Designing a minibinder against an MD-2-related lipid-recognition protein

The target is the MD-2-related lipid-recognition domain-containing protein from Laurasiatheria.

Target sequence: MKGFAAALLIWTLLSPRRADGEAWPTHTACRNGNLQVLYQSCDPLQDFGFSVDQCSRQLKPNINVRFGMVLREDIEQLFLDVALFSKGLSILNFSYPICEVDLPKFSFCGRRKGEQIYYAGPLNNPGFEIPEGDYQVLLELYNQDHATVACANATVLYS

Starting binder: GHHHHQSGFLDLDITIIAAAIAAANADPDEKKKIIKKLEDWYEENKDDFSDRDKELFKEFMRKLRQ

Structure prediction before any mutation:
Amino acid sequence: MKGFAAALLIWTLLSPRRADGEAWPTHTACRNGNLQVLYQSCDPLQDFGFSVDQCSRQLKPNINVRFGMVLREDIEQLFLDVALFSKGLSILNFSYPICEVDLPKFSFCGRRKGEQIYYAGPLNNPGFEIPEGDYQVLLELYNQDHATVACANATVLYS
Amino acid sequence: GHHHHQSGFLDLDITIIAAAIAAANADPDEKKKIIKKLEDWYEENKDDFSDRDKELFKEFMRKLRQ
Repeated sequence: MKGFAAALLIWTLLSPRRADGEAWPTHTACRNGNLQVLYQSCDPLQDFGFSVDQCSRQLKPNINVRFGMVLREDIEQLFLDVALFSKGLSILNFSYPICEVDLPKFSFCGRRKGEQIYYAGPLNNPGFEIPEGDYQVLLELYNQDHATVACANATVLYS
Repeated sequence: GHHHHQSGFLDLDITIIAAAIAAANADPDEKKKIIKKLEDWYEENKDDFSDRDKELFKEFMRKLRQ
């Protein structure tokens, strides 16, 4: 049991902890005129990179994005939870599978803890015009064990 | 882009988010246009959707039409 007690001390000292009062920086994912997309990590353990190469009031059918982080968790499966708010009111909540075992939509699906993931490419959509206003989007990625992989508090501003 | 790699990079989640933002303060005529655009996009691409994607899209459209 002596080696067990030493291992417990090491685990305690190396365990992830929230930094009280520490917030991740707010990042600009894109800016074009009066349109801005901002985000801040809500994961107490890590930040991540995200940007949109094309930022336009008229959202084009193919928008080019970049996303990257180092994994703290395996992603055999990966799920996205989204909550959208306008003027403090919930508009929409949904969950979406990004990585499924037999439907790996992205090359990073199946990567392991400690690996880097990176995506750069278009995301297809029908195209929409972004209305004036501000919208908050909460996004959380979690894996097959319900562990948080990434968390983002995003704001879409068009004034 | 290459055909069907990432299915033209179809992304239902960005589409749902963008559609919901577009519709948040839309008048009824604009909302009908958004719905039509989504329906056309879905029909053009439905062979590239999983059964899970189709279920999510139908649920979103139900909420949007309310």

All structures and outcomes here are computed predictions, untested by experiment.

Q: What happens when the binder changes Q to E at position 6, N to S at 45, S to L at 50 and D to M at 53?

A: Predicted binding improves, and this mutant becomes the working design. In the first helix, Q6 lay against target F106, whereas E6 hydrogen-bonds to target S107. L50, in a loop, rests on target K105, and S45 grazes target N124. M53 gives up a salt bridge to K105 and a hydrogen bond to target Y96, packing against that ring instead. No single mutation can be credited.

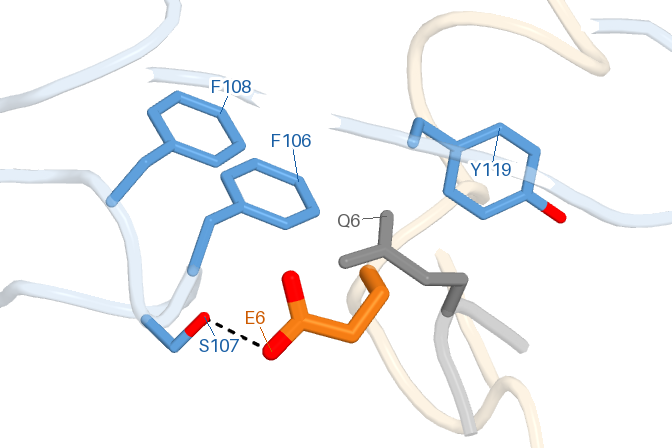
Q to E at position 6 near target F106 and S107, with the old binder overlaid on the new pose (old side chain gray, new orange, target blue). Throughout, dashed lines are the polar contacts of just the one model drawn; some don't hold up in repeat predictions, and the text doesn't count them.

Q: How does the binder fare with E to L at position 6, A to Y at 19, K to N at 37 and W to I at 41?

A: It ranks far worse, with no reliable placement on the target. Leucine cannot keep E6's side-chain hydrogen bond, and isoleucine cannot reproduce W41's bond to target N124 from the second helix. Either loss could contribute.

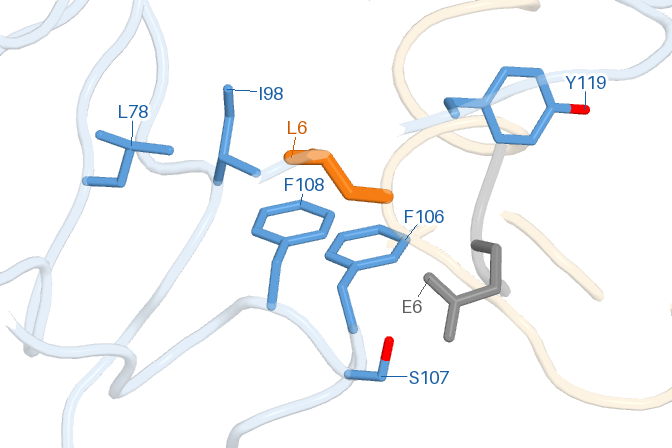
E to L at position 6, overlaid on the earlier pose, near target F106, S107 and F108.

Q: What about E to D at position 6, K to L at 37, L to E at 56 and F to Y at 60?

A: Predicted affinity is far lower, and the binder's position is uncertain. In the working design's third helix, L56 covers target F94 and Y96, while F60 meets target L92. Bringing a charge and a hydroxyl to this greasy surface may be costly.

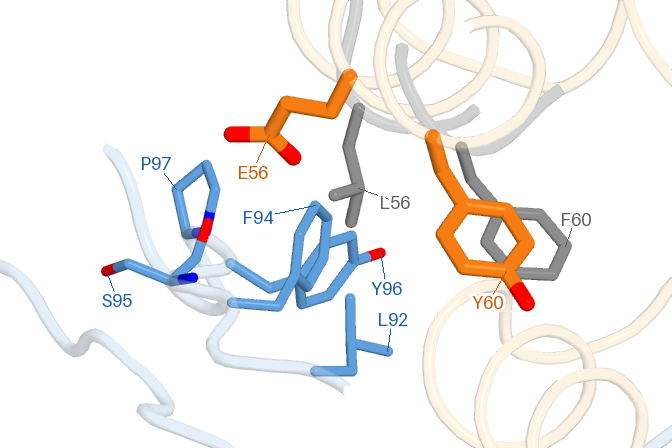
L to E at position 56 and F to Y at 60, with target L92, F94 and Y96.

Q: What follows from F to A at position 9, D to S at 11, T to P at 15 and L to D at 50?

A: The modelled interaction gets much weaker, leaving no trustworthy pose. Alanine removes a ring that sat among target Y96, I98, F106 and F108, and proline may disrupt the first helix where T15 met target P126 and F128. Both are plausible causes.

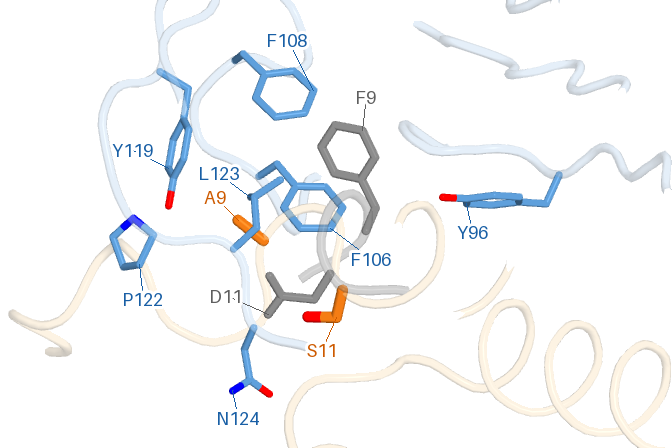
F to A at position 9 and D to S at 11, overlaid on the earlier pose, with target Y96, F106 and N124.

Q: What does A to D at position 24 do alone?

A: It ranks better and joins the working design. A24, in the first helix, only brushed target I91. Aspartate lies against target I91 and Y135 and hydrogen-bonds to S86 and Y135. Their hydroxyls probably make this a good place for a carboxylate.

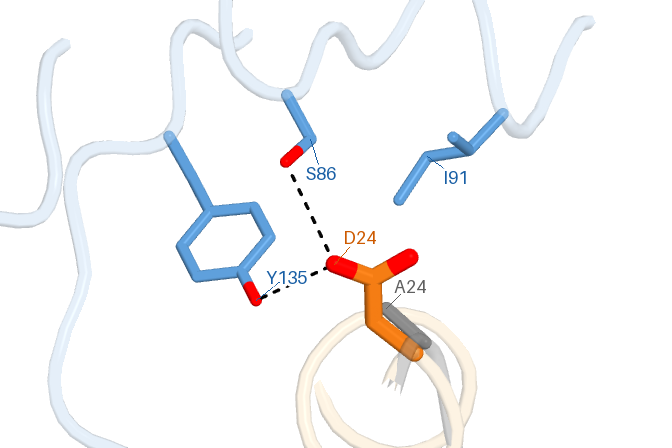
A to D at position 24, with target S86, I91 and Y135.

Q: And I to W at position 17?

A: Predicted binding is greatly reduced. I17 fitted against target V82 and V137, while tryptophan touches V82 and L139. Further along the helix, binder F9 loses target I98 and F108. The large ring is suitably hydrophobic, but its bulk seems to disturb how the helix sits.

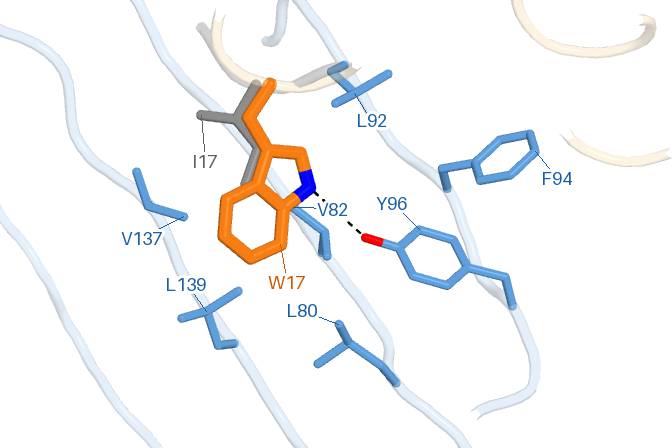
I to W at position 17, with target V82, V137 and L139.

Q: How does a mutant with S to I at position 7, G to A at 8, D to A at 24 and L to T at 50 compare?

A: It ranks far worse. The binder shifts, I7 fails to keep serine's contact with target Y119, and A8 finds no lasting partner. T50 meets target P104 instead of I98, K105 and F106. A24 forfeits the bonds to target S86 and Y135, undoing an earlier gain, though that may be only part of the cause.

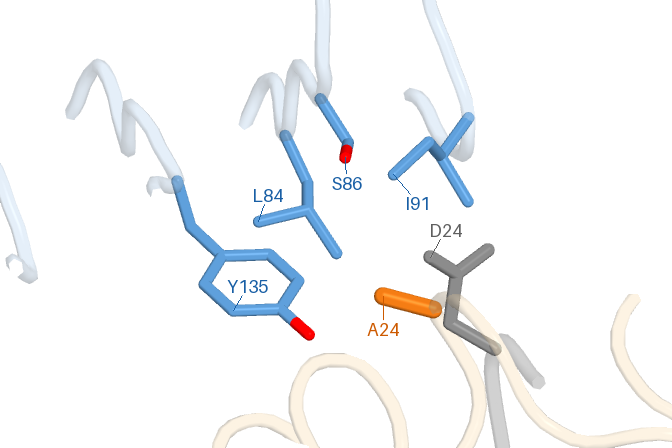
D to A at position 24, with target S86, I91 and Y135.

Q: What comes of A to L at position 18 with M to Q at 53?

A: Predicted binding is essentially unchanged, so the working design stays. L18 keeps alanine's contact with target F128 and reaches L59 and N125. Q53 stays against target Y96 and adds a hydrogen bond to it. The added contacts bring no net benefit.

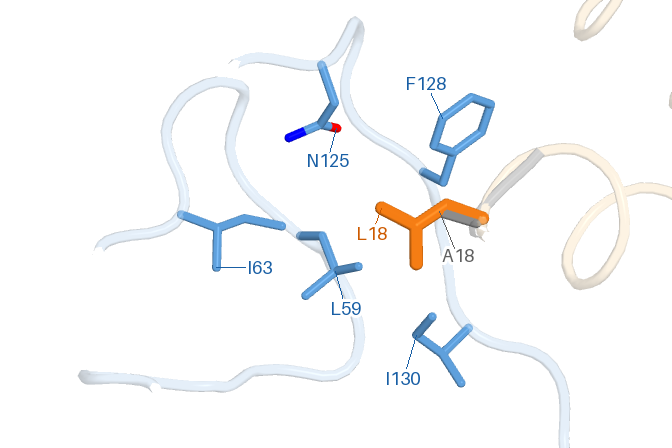
A to L at position 18, with target L59, N125 and F128.

Q: What is the effect of D to L at position 13 and I to L at 14?

A: The modelled interaction gets stronger, and both mutations are carried forward. D13 hydrogen-bonded to target Y96 but held a charge against F94, whereas leucine nestles against target L80 and F94. L14 retains target L123 and adds I63 and N125. A closer match to these largely nonpolar strands is the likely reason, though the two contributions cannot be separated.

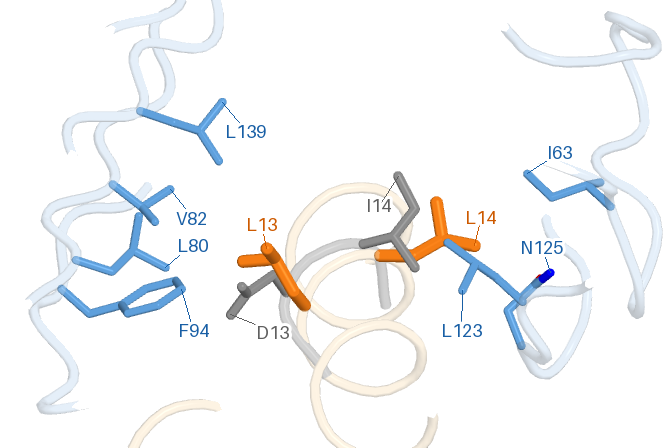
D to L at position 13 and I to L at 14, with target I63, L80, F94 and L123.

Q: How does K to L at position 37 fare by itself?

A: It ranks about the same and is not kept. This second-helix residue trades a hydrogen bond to the backbone of target G127 for packing on P126 and F128. Either seems adequate, so this mutation probably did not drive the earlier loss it was part of.

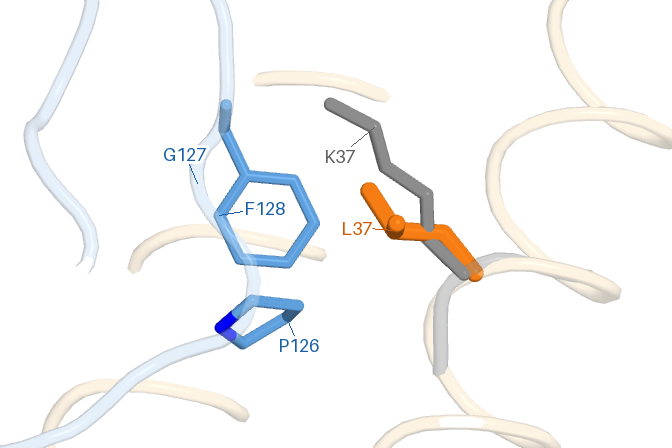
K to L at position 37, with target P126, G127 and F128.

Q: What about I to P at position 17 and I to E at 21?

A: Predicted affinity is much lower. P17 loses target V82 and V137 and may distort the helix. E21 loses target L84 and V156 and hydrogen-bonds to S86, while binder D24 loses its own bond to that serine. A new polar contact apparently cannot make up for the missing hydrophobic ones.

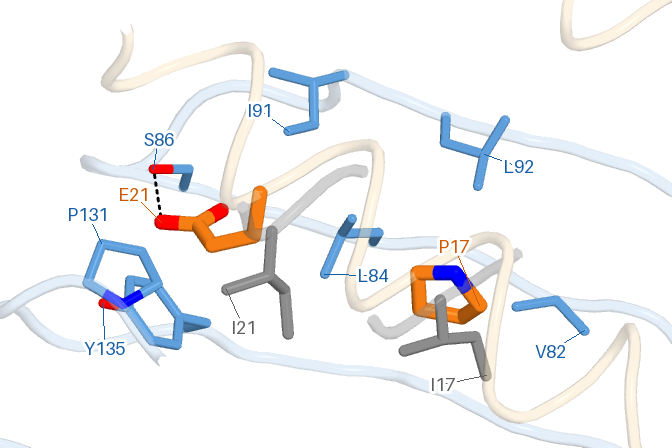
I to E at position 21 and I to P at 17, with target V82, L84 and S86.

Q: What happens with D to S at position 11 and A to G at 19?

A: The ranking barely moves, and neither is adopted. Serine loses contact with target L123 but preserves aspartate's hydrogen bond to the backbone of N124, suggesting that the charge is dispensable. G19 only skims target F128, so alanine's methyl group appears to add little.

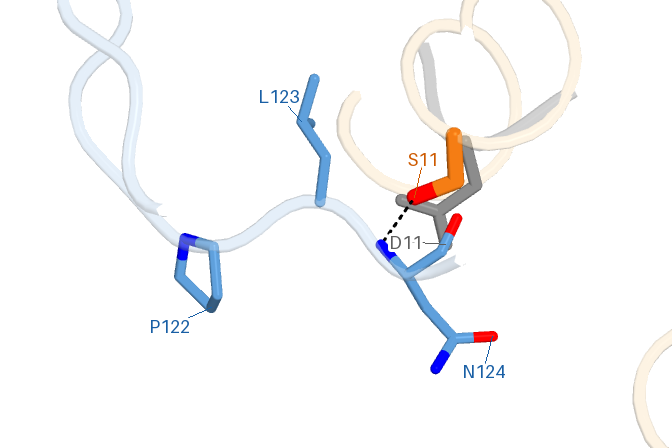
D to S at position 11, with target P122, L123 and N124.

Q: How does the binder respond to H to S at position 5, I to M at 16, A to E at 19 and L to R at 38?

A: Predicted binding drops sharply, and no dependable complex emerges. In the working design, H5 touches target F106, I16 touches L92, and both A19 and L38 touch F128. Putting charged residues beside that phenylalanine may be unfavorable, but the other mutations could also matter.

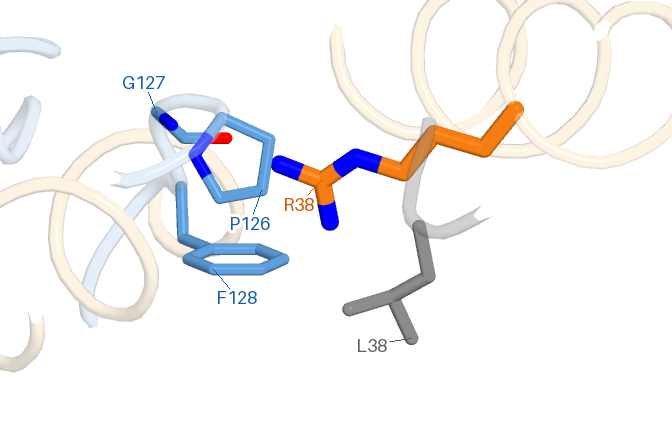
L to R at position 38, overlaid on the earlier pose, with target P126, G127 and F128.

Q: What results from E to Y at position 6, K to L at 37, L to Q at 50 and M to H at 53?

A: This mutant ranks worse. Y6 still hydrogen-bonds to target S107, but its backbone partner switches from S107 to F108. Q50 leaves target F106 for K105, and H53 keeps methionine's partners while bonding to target Y96. Since L37 was neutral alone, the other mutations are likelier causes, though the contacts single out none.

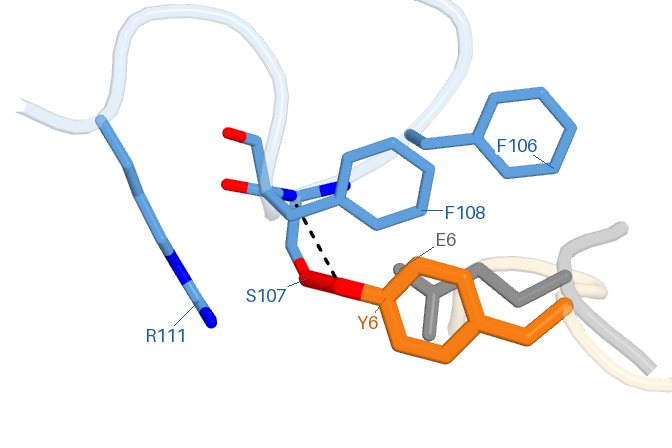
E to Y at position 6, with target F106, S107, F108 and R111.

Q: What do A to K at position 18 and L to P at 56 do?

A: The modelled interaction becomes far weaker. K18 adds hydrogen bonds to target N125 and the backbone of P126, while binder W41 loses its bond to target N124. P56 still touches target F94 and Y96. Proline may strain the third helix, or lysine may sit poorly beside target L59 and F128; the contacts do not settle it.

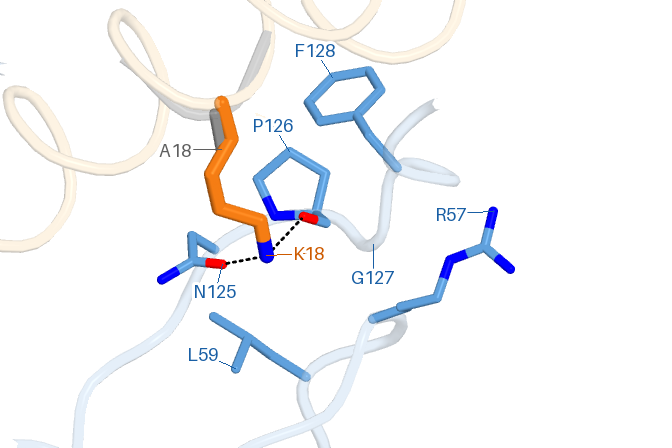
A to K at position 18, with target L59, N125, P126 and F128.

Q: And T to S at position 15?

A: Predicted affinity holds about level, and threonine stays. Without the methyl group, serine keeps target P126 but loses F128. Binder K37 now packs against both, which may compensate.

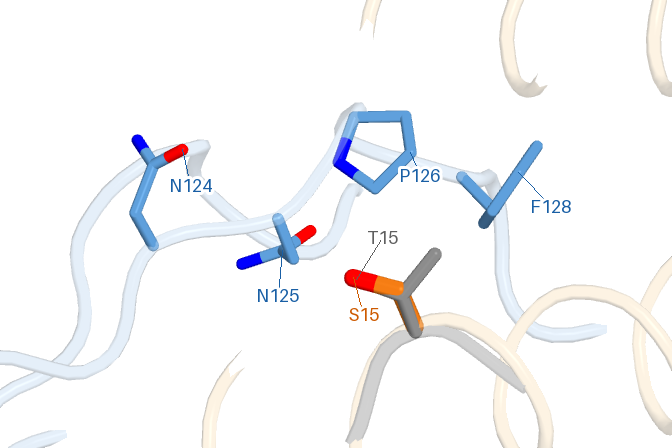
T to S at position 15, with target P126 and F128.

Q: What is the outcome of E to I at position 6 with L to K at 13?

A: The mutant ranks far worse. I6 touches target F106 and Y119 but loses glutamate's hydrogen bonds to S107. K13 still lies against target L80 and F94 and reaches Y96, but it returns a charge to this nonpolar patch. Both changes could hurt.

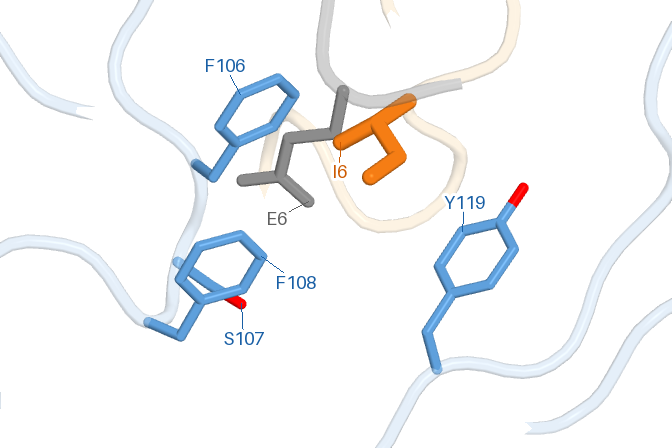
E to I at position 6, with target F106, S107, F108 and Y119.

The best design overall is the working design, with E6, L13, L14, D24, S45, L50 and M53. It ranks far better than the start, and its interface is confidently predicted.

Final binder: GHHHHESGFLDLLLTIIAAAIAADNADPDEKKKIIKKLEDWYEESKDDFLDRMKELFKEFMRKLRQ

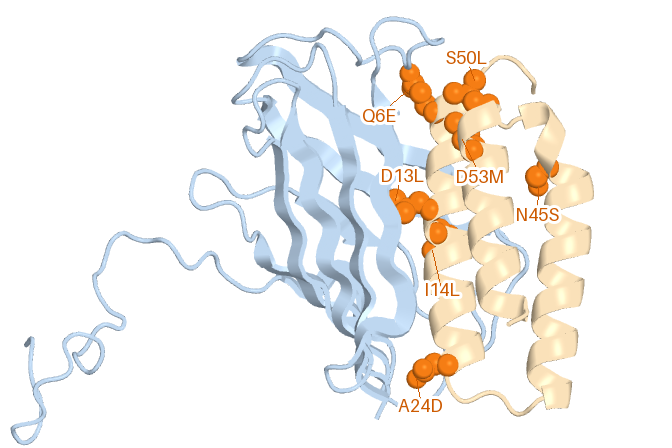
The final complex, with the target pale blue, the binder pale orange and the side chains that differ from the start as orange spheres.

The predictions favor a first helix that lays hydrophobic side chains along the target's strands: F9 against target Y96 and F106, L13 against L80 and F94, L14 against I63 and L123, I17 against V82 and V137, and I21 against L84. Hydrogen bonds flank this stretch, from D24 to target S86 and Y135 and, with less direct evidence of benefit, from E6 to S107. Binder L38 and W41 cover the target loop from N124 to F128, while M53, L56 and F60 supply nonpolar contacts around target L92, F94 and Y96. Positions 11, 15 and 37 tolerate some change.

The predictions disfavor tryptophan at position 17. Judging from combined mutations, they also disfavor prolines within the helices and charges facing the target's hydrophobic surface, as at binder positions 13, 21, 38 and 56.